# Fitting a nanobody to the nucleoid-associated protein AQUSIP_14800

How does a binder grip a surface where acidic side chains lie among hydrophobic ones, next to a glycine-rich loop that offers little but backbone? This site on the bacterial nucleoid-associated protein AQUSIP_14800 poses that problem.

Target sequence: MNKPTNDKIGLNEIMKRAQEMQKKLQDIQKQVAEMEITGQSGGGVVKIVMTGQHYAKKVTLDPNLLKEDKSIIEDLIAAAINDATDKIERSLRDKMGGLAGMKMPDGLGDLPK

Starting nanobody: QVQLQESGGGLVQAGGSLRLSCAASGYDVSKRMVGWYRQAPGKEREFVAAIFSSGWTEYADSVKGRFTISRDNAKNTVYLQMNSLKPEDTAVYYCAALGRVGGRYGDYWGQGTQVTVSS

Backbone model:
Amino acid sequence: MNKPTNDKIGLNEIMKRAQEMQKKLQDIQKQVAEMEITGQSGGGVVKIVMTGQHYAKKVTLDPNLLKEDKSIIEDLIAAAINDATDKIERSLRDKMGGLAGMKMPDGLGDLPK
Amino acid sequence: QVQLQESGGGLVQAGGSLRLSCAASGYDVSKRMVGWYRQAPGKEREFVAAIFSSGWTEYADSVKGRFTISRDNAKNTVYLQMNSLKPEDTAVYYCAALGRVGGRYGDYWGQGTQVTVSS
């Protein structure tokens, strides 16, 4: 009877590859949470630092901007947020592209747990 | 409905001058920000200059002292005077305005005008 050789070796390899995939996903999630992306508008008169999870960490306004109408300041802030968001999405797409190269074992339905 | 139309591009010798125009409709250049951006082949689009409602201007370091942004409120038009042009100024130049489409703030862009500076 070859139970440990045939069945357990096959099941162990599937579990090993599932664990490798899960660890890779966790590493990407950590990288995304730790990354900082600066969005800007108006040639840098507004700068907003955001995390890969889209939390804002810092807003910097050129002092001369405070002399402008409120609506201009608001528009530039919105544009800087959108610039940061676009940069974050591009970076996430690149990180997920690296994950797509990992081989998934047959029969495994759920990767991240 | 914001529309921006650039004009005034062309071929010019190094050291020469050009004036670009951005005629706006659906957008009041006197009350909002208007900017100029440029994109050389194979490069990302970069900021050149902006003029704000107060008349405050901002320039990229690479063009300070050579380029001047201005506006004519009666014509609803923004200008970019480009002096002492260099071959590295060769690019498609875009006029840009901040606006709202579908509830999202973003830049409105013209079609662009080609500036080519030969040595």

All structures and effects described here are computed predictions of the binding interface, not measurements. Each design modifies the parent, meaning the best design so far. Residues are numbered sequentially along each chain, not by an antibody scheme.

## Arg32Glu

Problem: Arg32, in the binder's CDR1 loop, forms a salt bridge with target Asp75. What happens when its charge is reversed?

Solution: Predicted affinity decreases, and the parent stays. The complex cannot be modelled reliably, but repulsion between glutamate and Asp75 is a likely cause.

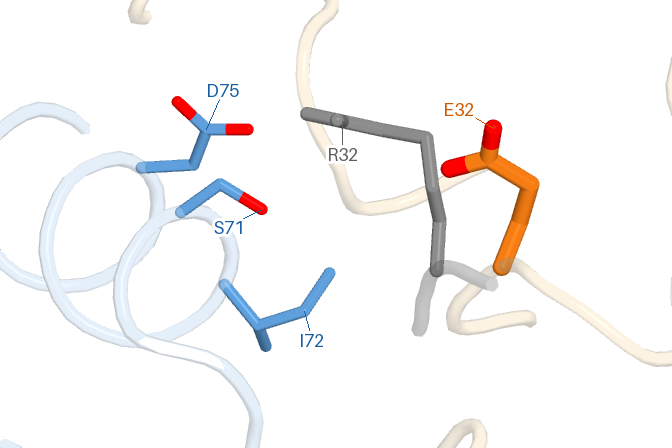
Arg32Glu, with the old side chain in gray, the new one in orange, and target Ser71, Ile72 and Asp75 in blue. Throughout, dashed lines are the polar contacts of just the one model drawn; the discussion ignores those that don't recur across predictions.

## Phe52His

Problem: Phe52 in CDR2 rests against target Val45, Glu68 and Leu76. How does a smaller, polar ring compare?

Solution: Predicted affinity is about the same, so phenylalanine stays. The binder shifts, and histidine leaves Val45 and Leu76 but hydrogen-bonds to Glu68, which may compensate.

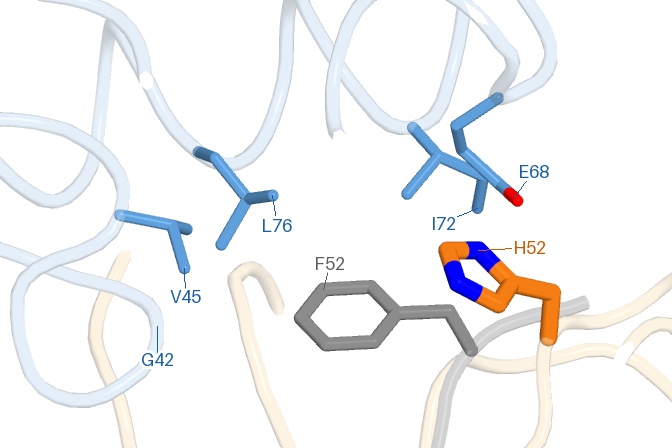
Phe52His beside target Val45, Glu68 and Leu76.

## Trp56Gln

Problem: Trp56 in CDR2 lies across target Val45, Asp62, Asn64 and Leu65. What does glutamine do here?

Solution: The design is predicted to bind more weakly and is dropped. No dependable binding geometry emerges, though a flexible amide probably cannot cover this patch as a broad ring does.

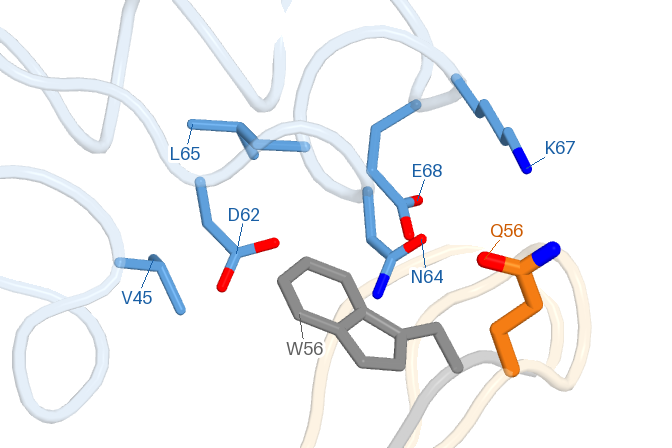
Trp56Gln with target Val45, Asp62, Asn64 and Leu65.

## Trp56Ser

Problem: What if serine replaces the same tryptophan, over target Val45 and its neighbours?

Solution: Predicted affinity is lower, and tryptophan stays. The binder's placement is uncertain, but serine is presumably too short to span the patch.

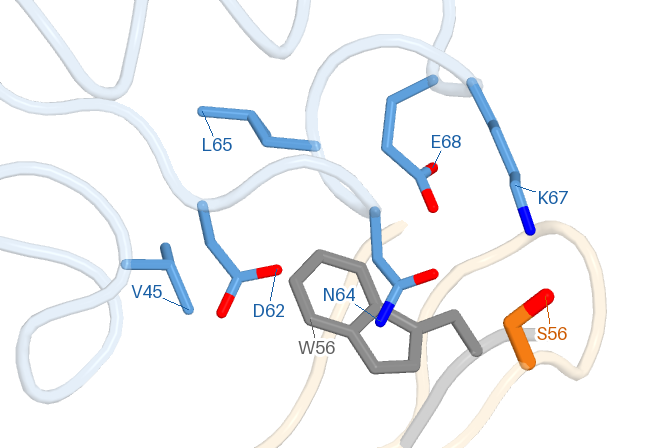
Trp56Ser near target Val45, Asp62, Asn64 and Leu65.

## Leu98Val

Problem: Leu98 in CDR3 touches Asp75 and Leu76 on a target helix. Does shortening it to valine matter?

Solution: Predicted affinity hardly moves, and the parent is kept. Valine reaches both residues, suggesting that a smaller hydrophobic group suffices.

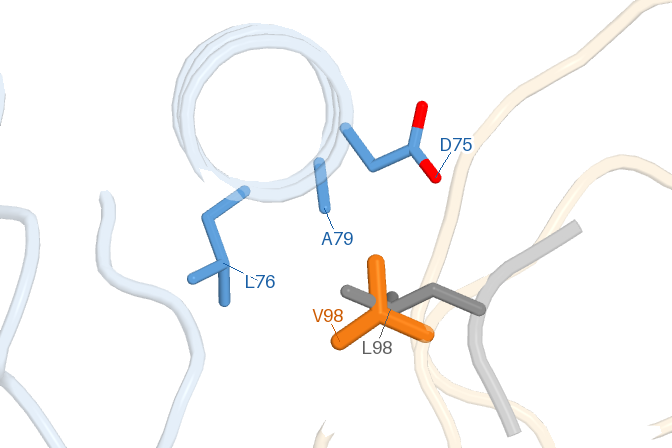
Leu98Val beside target Asp75, Leu76 and Ala79.

## Phe52Leu

Problem: The binder's Phe52 ring meets target Val45, Glu68 and Leu76. What follows from making it aliphatic?

Solution: Predicted binding is similar, so the parent stands. Leucine keeps only the Glu68 contact. Binder Met33 now reaches Val45 and binder Tyr37 hydrogen-bonds to the target's Gly43 backbone, perhaps making up the difference.

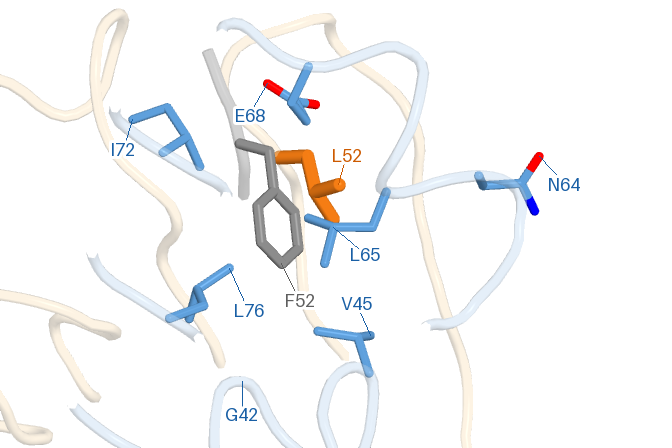
Phe52Leu among target Gly42, Val45, Glu68 and Leu76.

## Ser54Gly

Problem: Ser54 in CDR2 hydrogen-bonds to target Glu68 through both backbone and hydroxyl. What is the effect of removing its side chain?

Solution: Predicted affinity is essentially unchanged, and serine stays. The backbone bond survives and binder Trp56 gains a hydrogen bond to Glu68, which may make the hydroxyl dispensable.

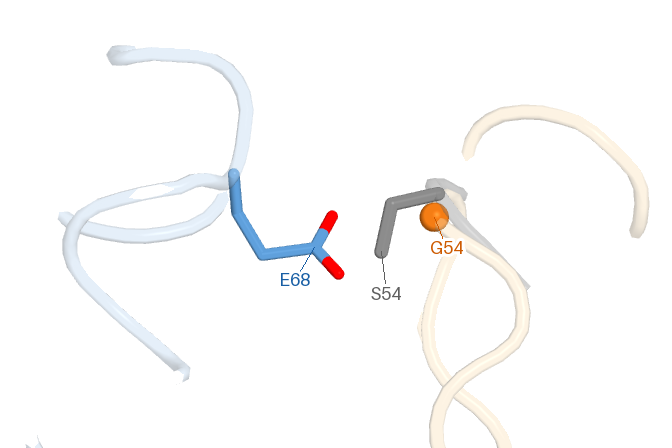
Ser54Gly next to target Glu68.

## Trp56Thr

Problem: Binder Trp56 covers target Val45, Asp62, Asn64 and Leu65. How does threonine, with a methyl and a hydroxyl, fare?

Solution: The substitution is predicted to impair binding and is set aside. There is no trustworthy model of its contacts, but losing the ring is again the likely cost.

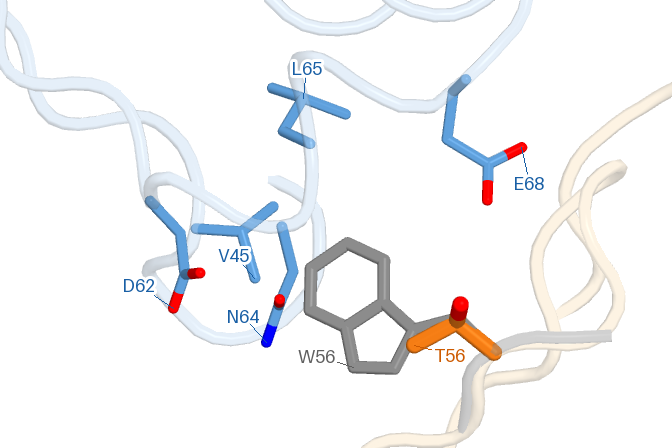
Trp56Thr laid onto the parent's pose, with target Val45, Asp62, Asn64 and Leu65.

## Glu58His

Problem: Glu58 in CDR2 only grazes target Gly42 and Val45. What changes with histidine?

Solution: Predicted affinity is much higher, and this design becomes the parent. Histidine lies against target Gly43 and Val45 and hydrogen-bonds to the Gly43 backbone. Glycine leaves its backbone accessible, which probably suits a flat, polar ring. Removing a negative charge near an acidic surface may also help.

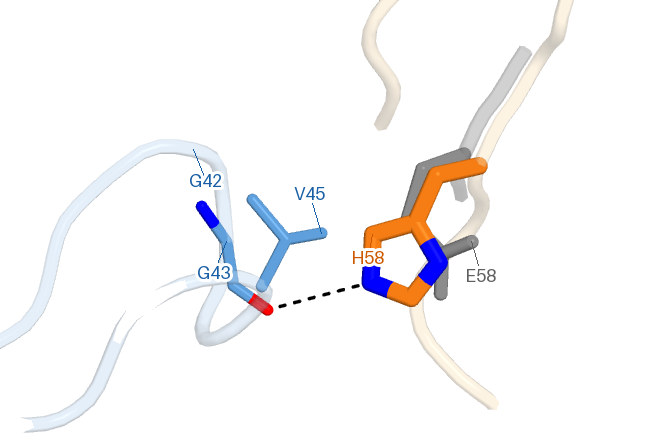
Glu58His beside target Gly42, Gly43 and Val45.

## His58Asp

Problem: Binder His58 now engages target Gly43 and Val45. How does aspartate, a shorter acid than the original glutamate, compare?

Solution: The predicted loss is large, so histidine stays. The binder shifts, the histidine's contacts vanish, and aspartate sits close to target Asp62, where like charges probably repel.

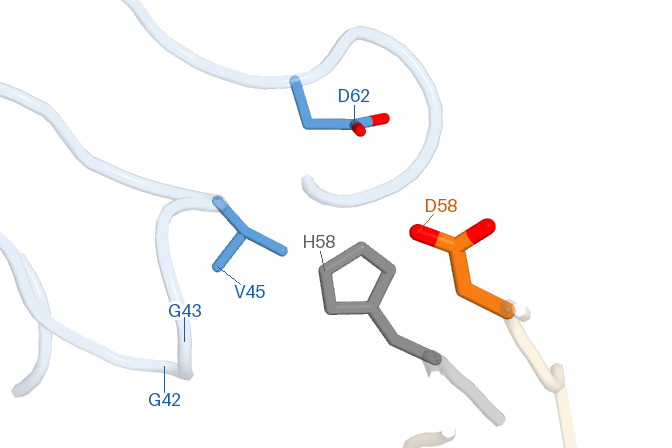
His58Asp with target Gly43, Val45 and Asp62.

## Phe52Tyr

Problem: Binder Phe52 still contacts target Val45, Glu68 and Leu76. What does adding a hydroxyl do?

Solution: Predicted affinity holds level, and the parent is retained. Tyrosine trades the Leu76 contact for a hydrogen bond to the target's Gly42 backbone, apparently an even exchange.

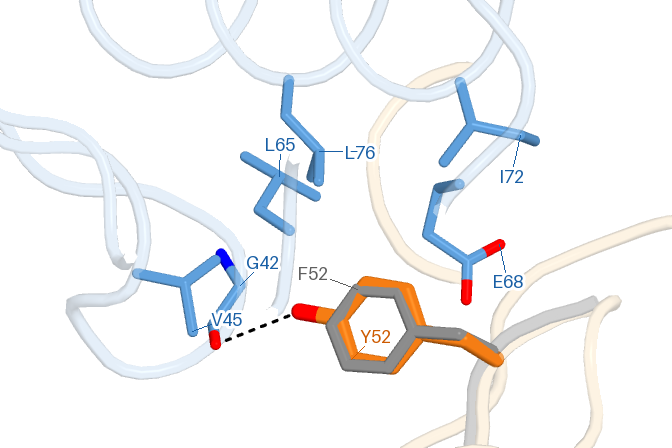
Phe52Tyr among target Gly42, Val45, Glu68 and Leu76.

## Tyr105Met

Problem: In the parent, Tyr105 of CDR3 touches target Ala78, and its backbone hydrogen-bonds to target Asn82. What happens with methionine?

Solution: This design is predicted to bind more tightly and becomes the parent, carrying Glu58His + Tyr105Met. Methionine keeps the backbone bond and lies along target Asp75, Ala78 and Ala79. A flexible, nonpolar chain probably follows the shallow alanine surface better than a rigid ring.

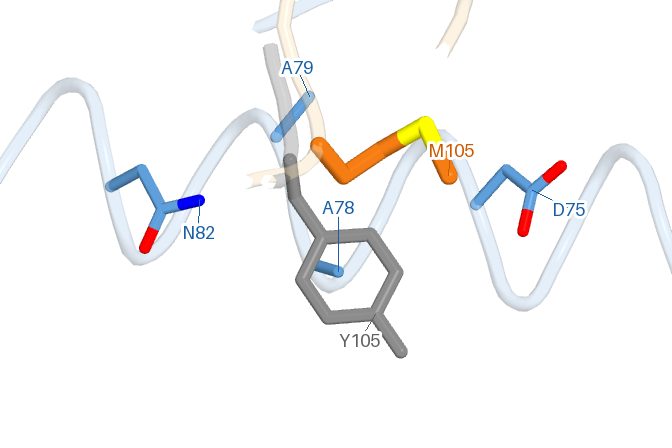
Tyr105Met beside target Asp75, Ala78, Ala79 and Asn82.

## Met33Thr

Problem: Met33 in CDR1 leans on target Gly42. How does a short, branched threonine behave there?

Solution: Predicted affinity decreases, so methionine stays. Threonine merely brushes target Ile72, the binder shifts, and its Met105 loses its packing against the target helix. The longer Met33 may help set the binder's orientation.

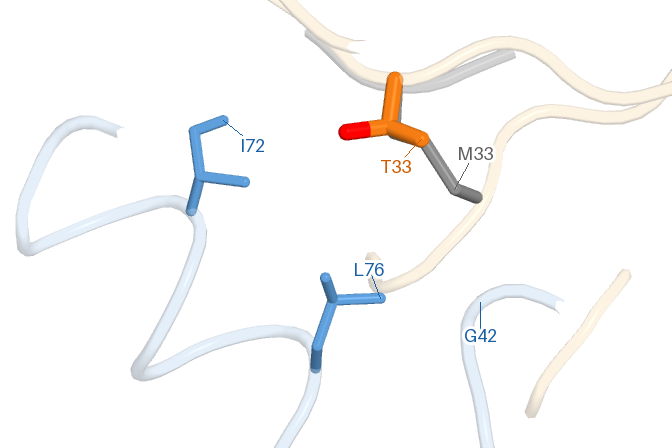
Met33Thr with target Gly42, Ile72 and Leu76.

## Trp56Ile

Problem: Binder Trp56 still spans target Val45, Asp62, Asn64 and Leu65. What if its replacement is the hydrophobic isoleucine?

Solution: The result is a predicted loss, and the parent stands. Isoleucine touches target Lys67 instead. Binder Ser53 and Ser54 each lose a hydrogen bond to target Glu68, and binder His58 loses its bond to target Gly43. Hydrophobicity alone seems insufficient to seat CDR2.

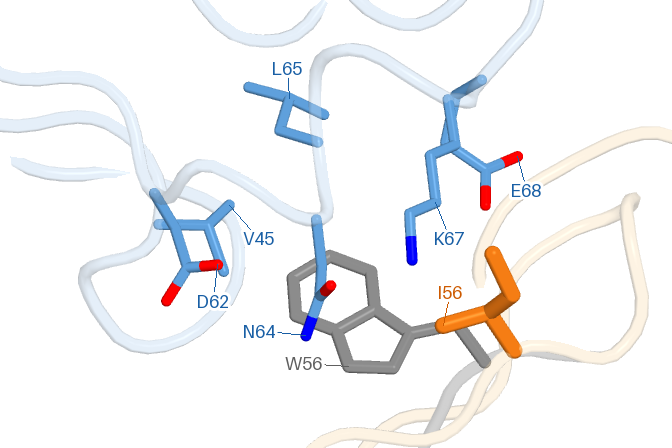
Trp56Ile near target Val45, Asn64, Lys67 and Glu68.

## Trp56Phe

Problem: How does phenylalanine compare with tryptophan on that same target patch around Val45 and Asn64?

Solution: Predicted affinity is comparable, and tryptophan is kept. Phenylalanine holds Val45 and Asn64, while binder Phe52 picks up target Leu65. Given the other substitutions here, an aromatic face appears to be what matters.

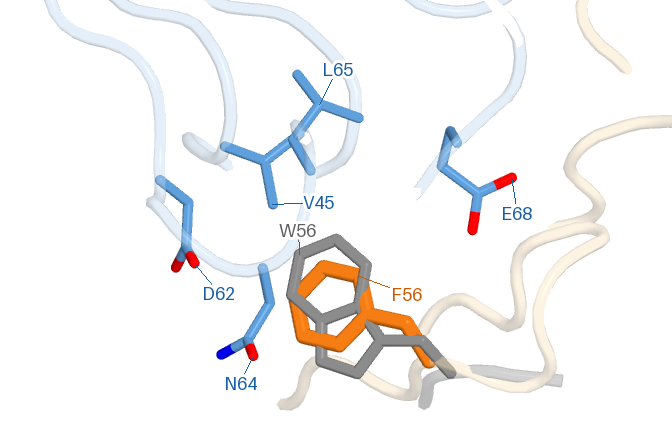
Trp56Phe with target Val45, Asn64 and Leu65.

## Asp28Thr

Problem: Asp28 in CDR1 makes no lasting contact with the target. Does removing its charge matter?

Solution: Predicted binding is about the same, and the parent stays. Threonine makes no stable contact either, so the position is probably too remote to feel the acidic site.

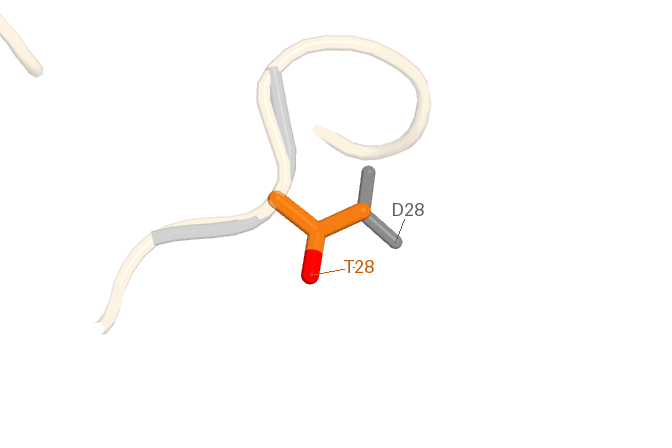
Asp28Thr, with no target residue close enough to be drawn.

## Arg32Lys

Problem: Binder Arg32 touches target Ile72 and pairs with target Asp75. What does lysine, also positive, do?

Solution: Predicted affinity shows little change, and arginine remains. Lysine only skims Ile72 and forms no salt bridge. The bridge therefore seems optional, and the earlier predicted loss with glutamate more likely reflects the reversed charge.

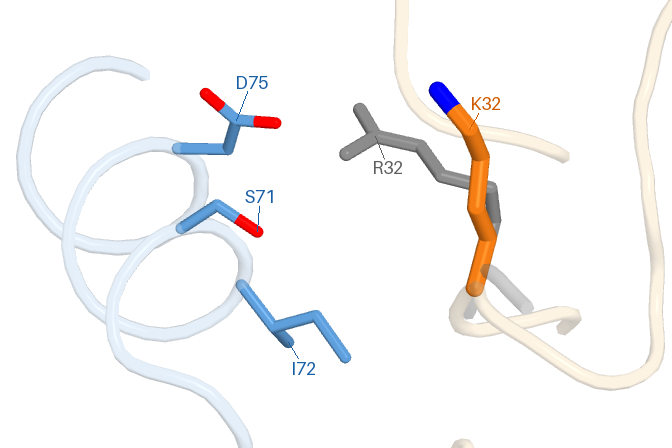
Arg32Lys beside target Ser71, Ile72 and Asp75.

## Trp56Val

Problem: What happens when compact valine replaces binder Trp56 over target Val45, Asp62, Asn64 and Leu65?

Solution: The design is predicted to bind more weakly and is not kept. Valine makes only glancing contact with target Glu68, to which binder Ser53 and Ser54 each lose a hydrogen bond. As with isoleucine, removing the ring seems to unsettle its neighbours.

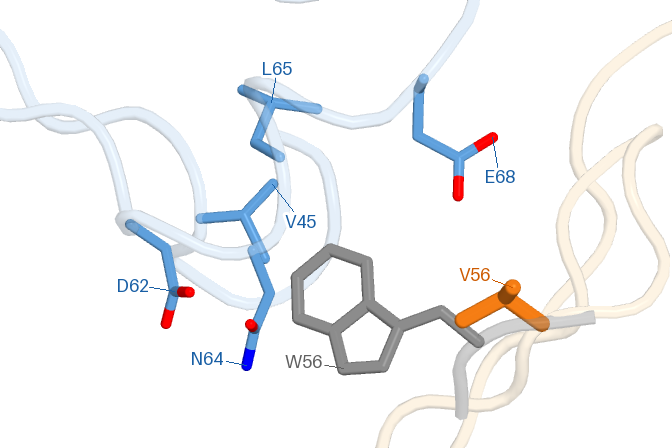
Trp56Val with target Val45, Asn64, Leu65 and Glu68.

## Leu98Tyr

Problem: Binder Leu98 sits against target Asp75 and Leu76. How does the larger tyrosine fare?

Solution: Predicted affinity is lower, so leucine stays. Tyrosine reaches target Ser41, Leu76 and Ala79. However, binder Arg104 loses its salt bridge to target Asp86, and binder Met105 loses its hold on target Ala79 and Asn82. The added bulk probably displaces the rest of CDR3.

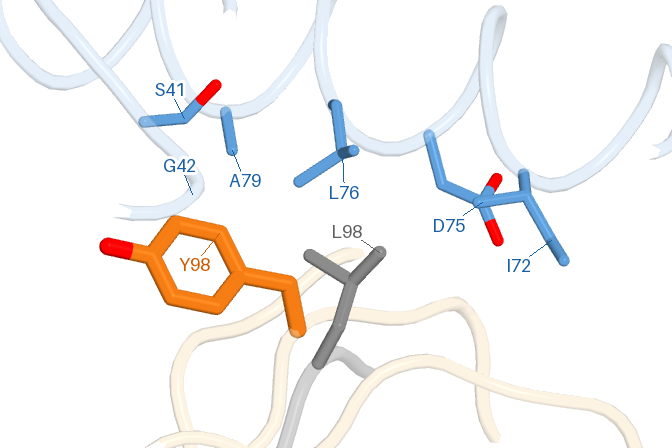
Leu98Tyr among target Ser41, Asp75, Leu76 and Ala79.

## What this target wants from a binder

The best design is Glu58His + Tyr105Met. It is predicted to bind much more tightly than the start, and its interface is modelled with moderate confidence.

Final sequence: QVQLQESGGGLVQAGGSLRLSCAASGYDVSKRMVGWYRQAPGKEREFVAAIFSSGWTHYADSVKGRFTISRDNAKNTVYLQMNSLKPEDTAVYYCAALGRVGGRMGDYWGQGTQVTVSS

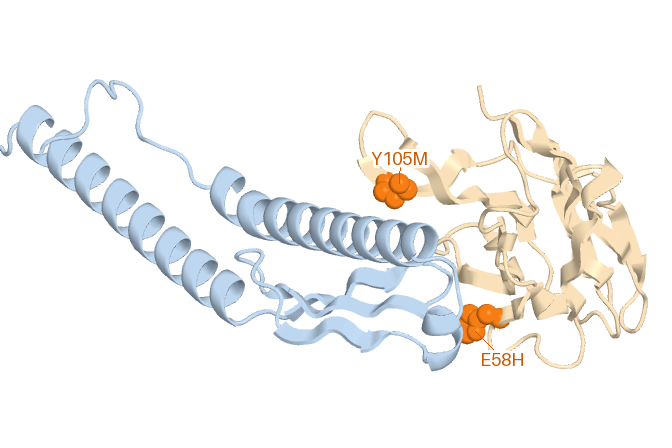
The whole complex, with the target in pale blue, the binder in pale orange and the Glu58His + Tyr105Met side chains as orange spheres.

In the binder's CDR2, the predictions favor an aromatic ring at position 56, tryptophan or phenylalanine, over target Val45 and Asn64, and histidine at 58 against the glycine loop. Binder Ser53 and Ser54 hydrogen-bond to target Glu68, although glycine also serves at 54. Position 52 accepts phenylalanine, tyrosine, histidine or leucine.

Along the target helix, they favor flexible methionine at binder position 105, a modest aliphatic residue at 98 and a positive residue at 32, with binder Arg104 pairing with target Asp86. At 33, methionine is preferred to threonine.

The choices to avoid, according to the predictions, are acids at binder positions 32 and 58, a side chain as bulky as tyrosine at 98, and a nonaromatic residue at 56.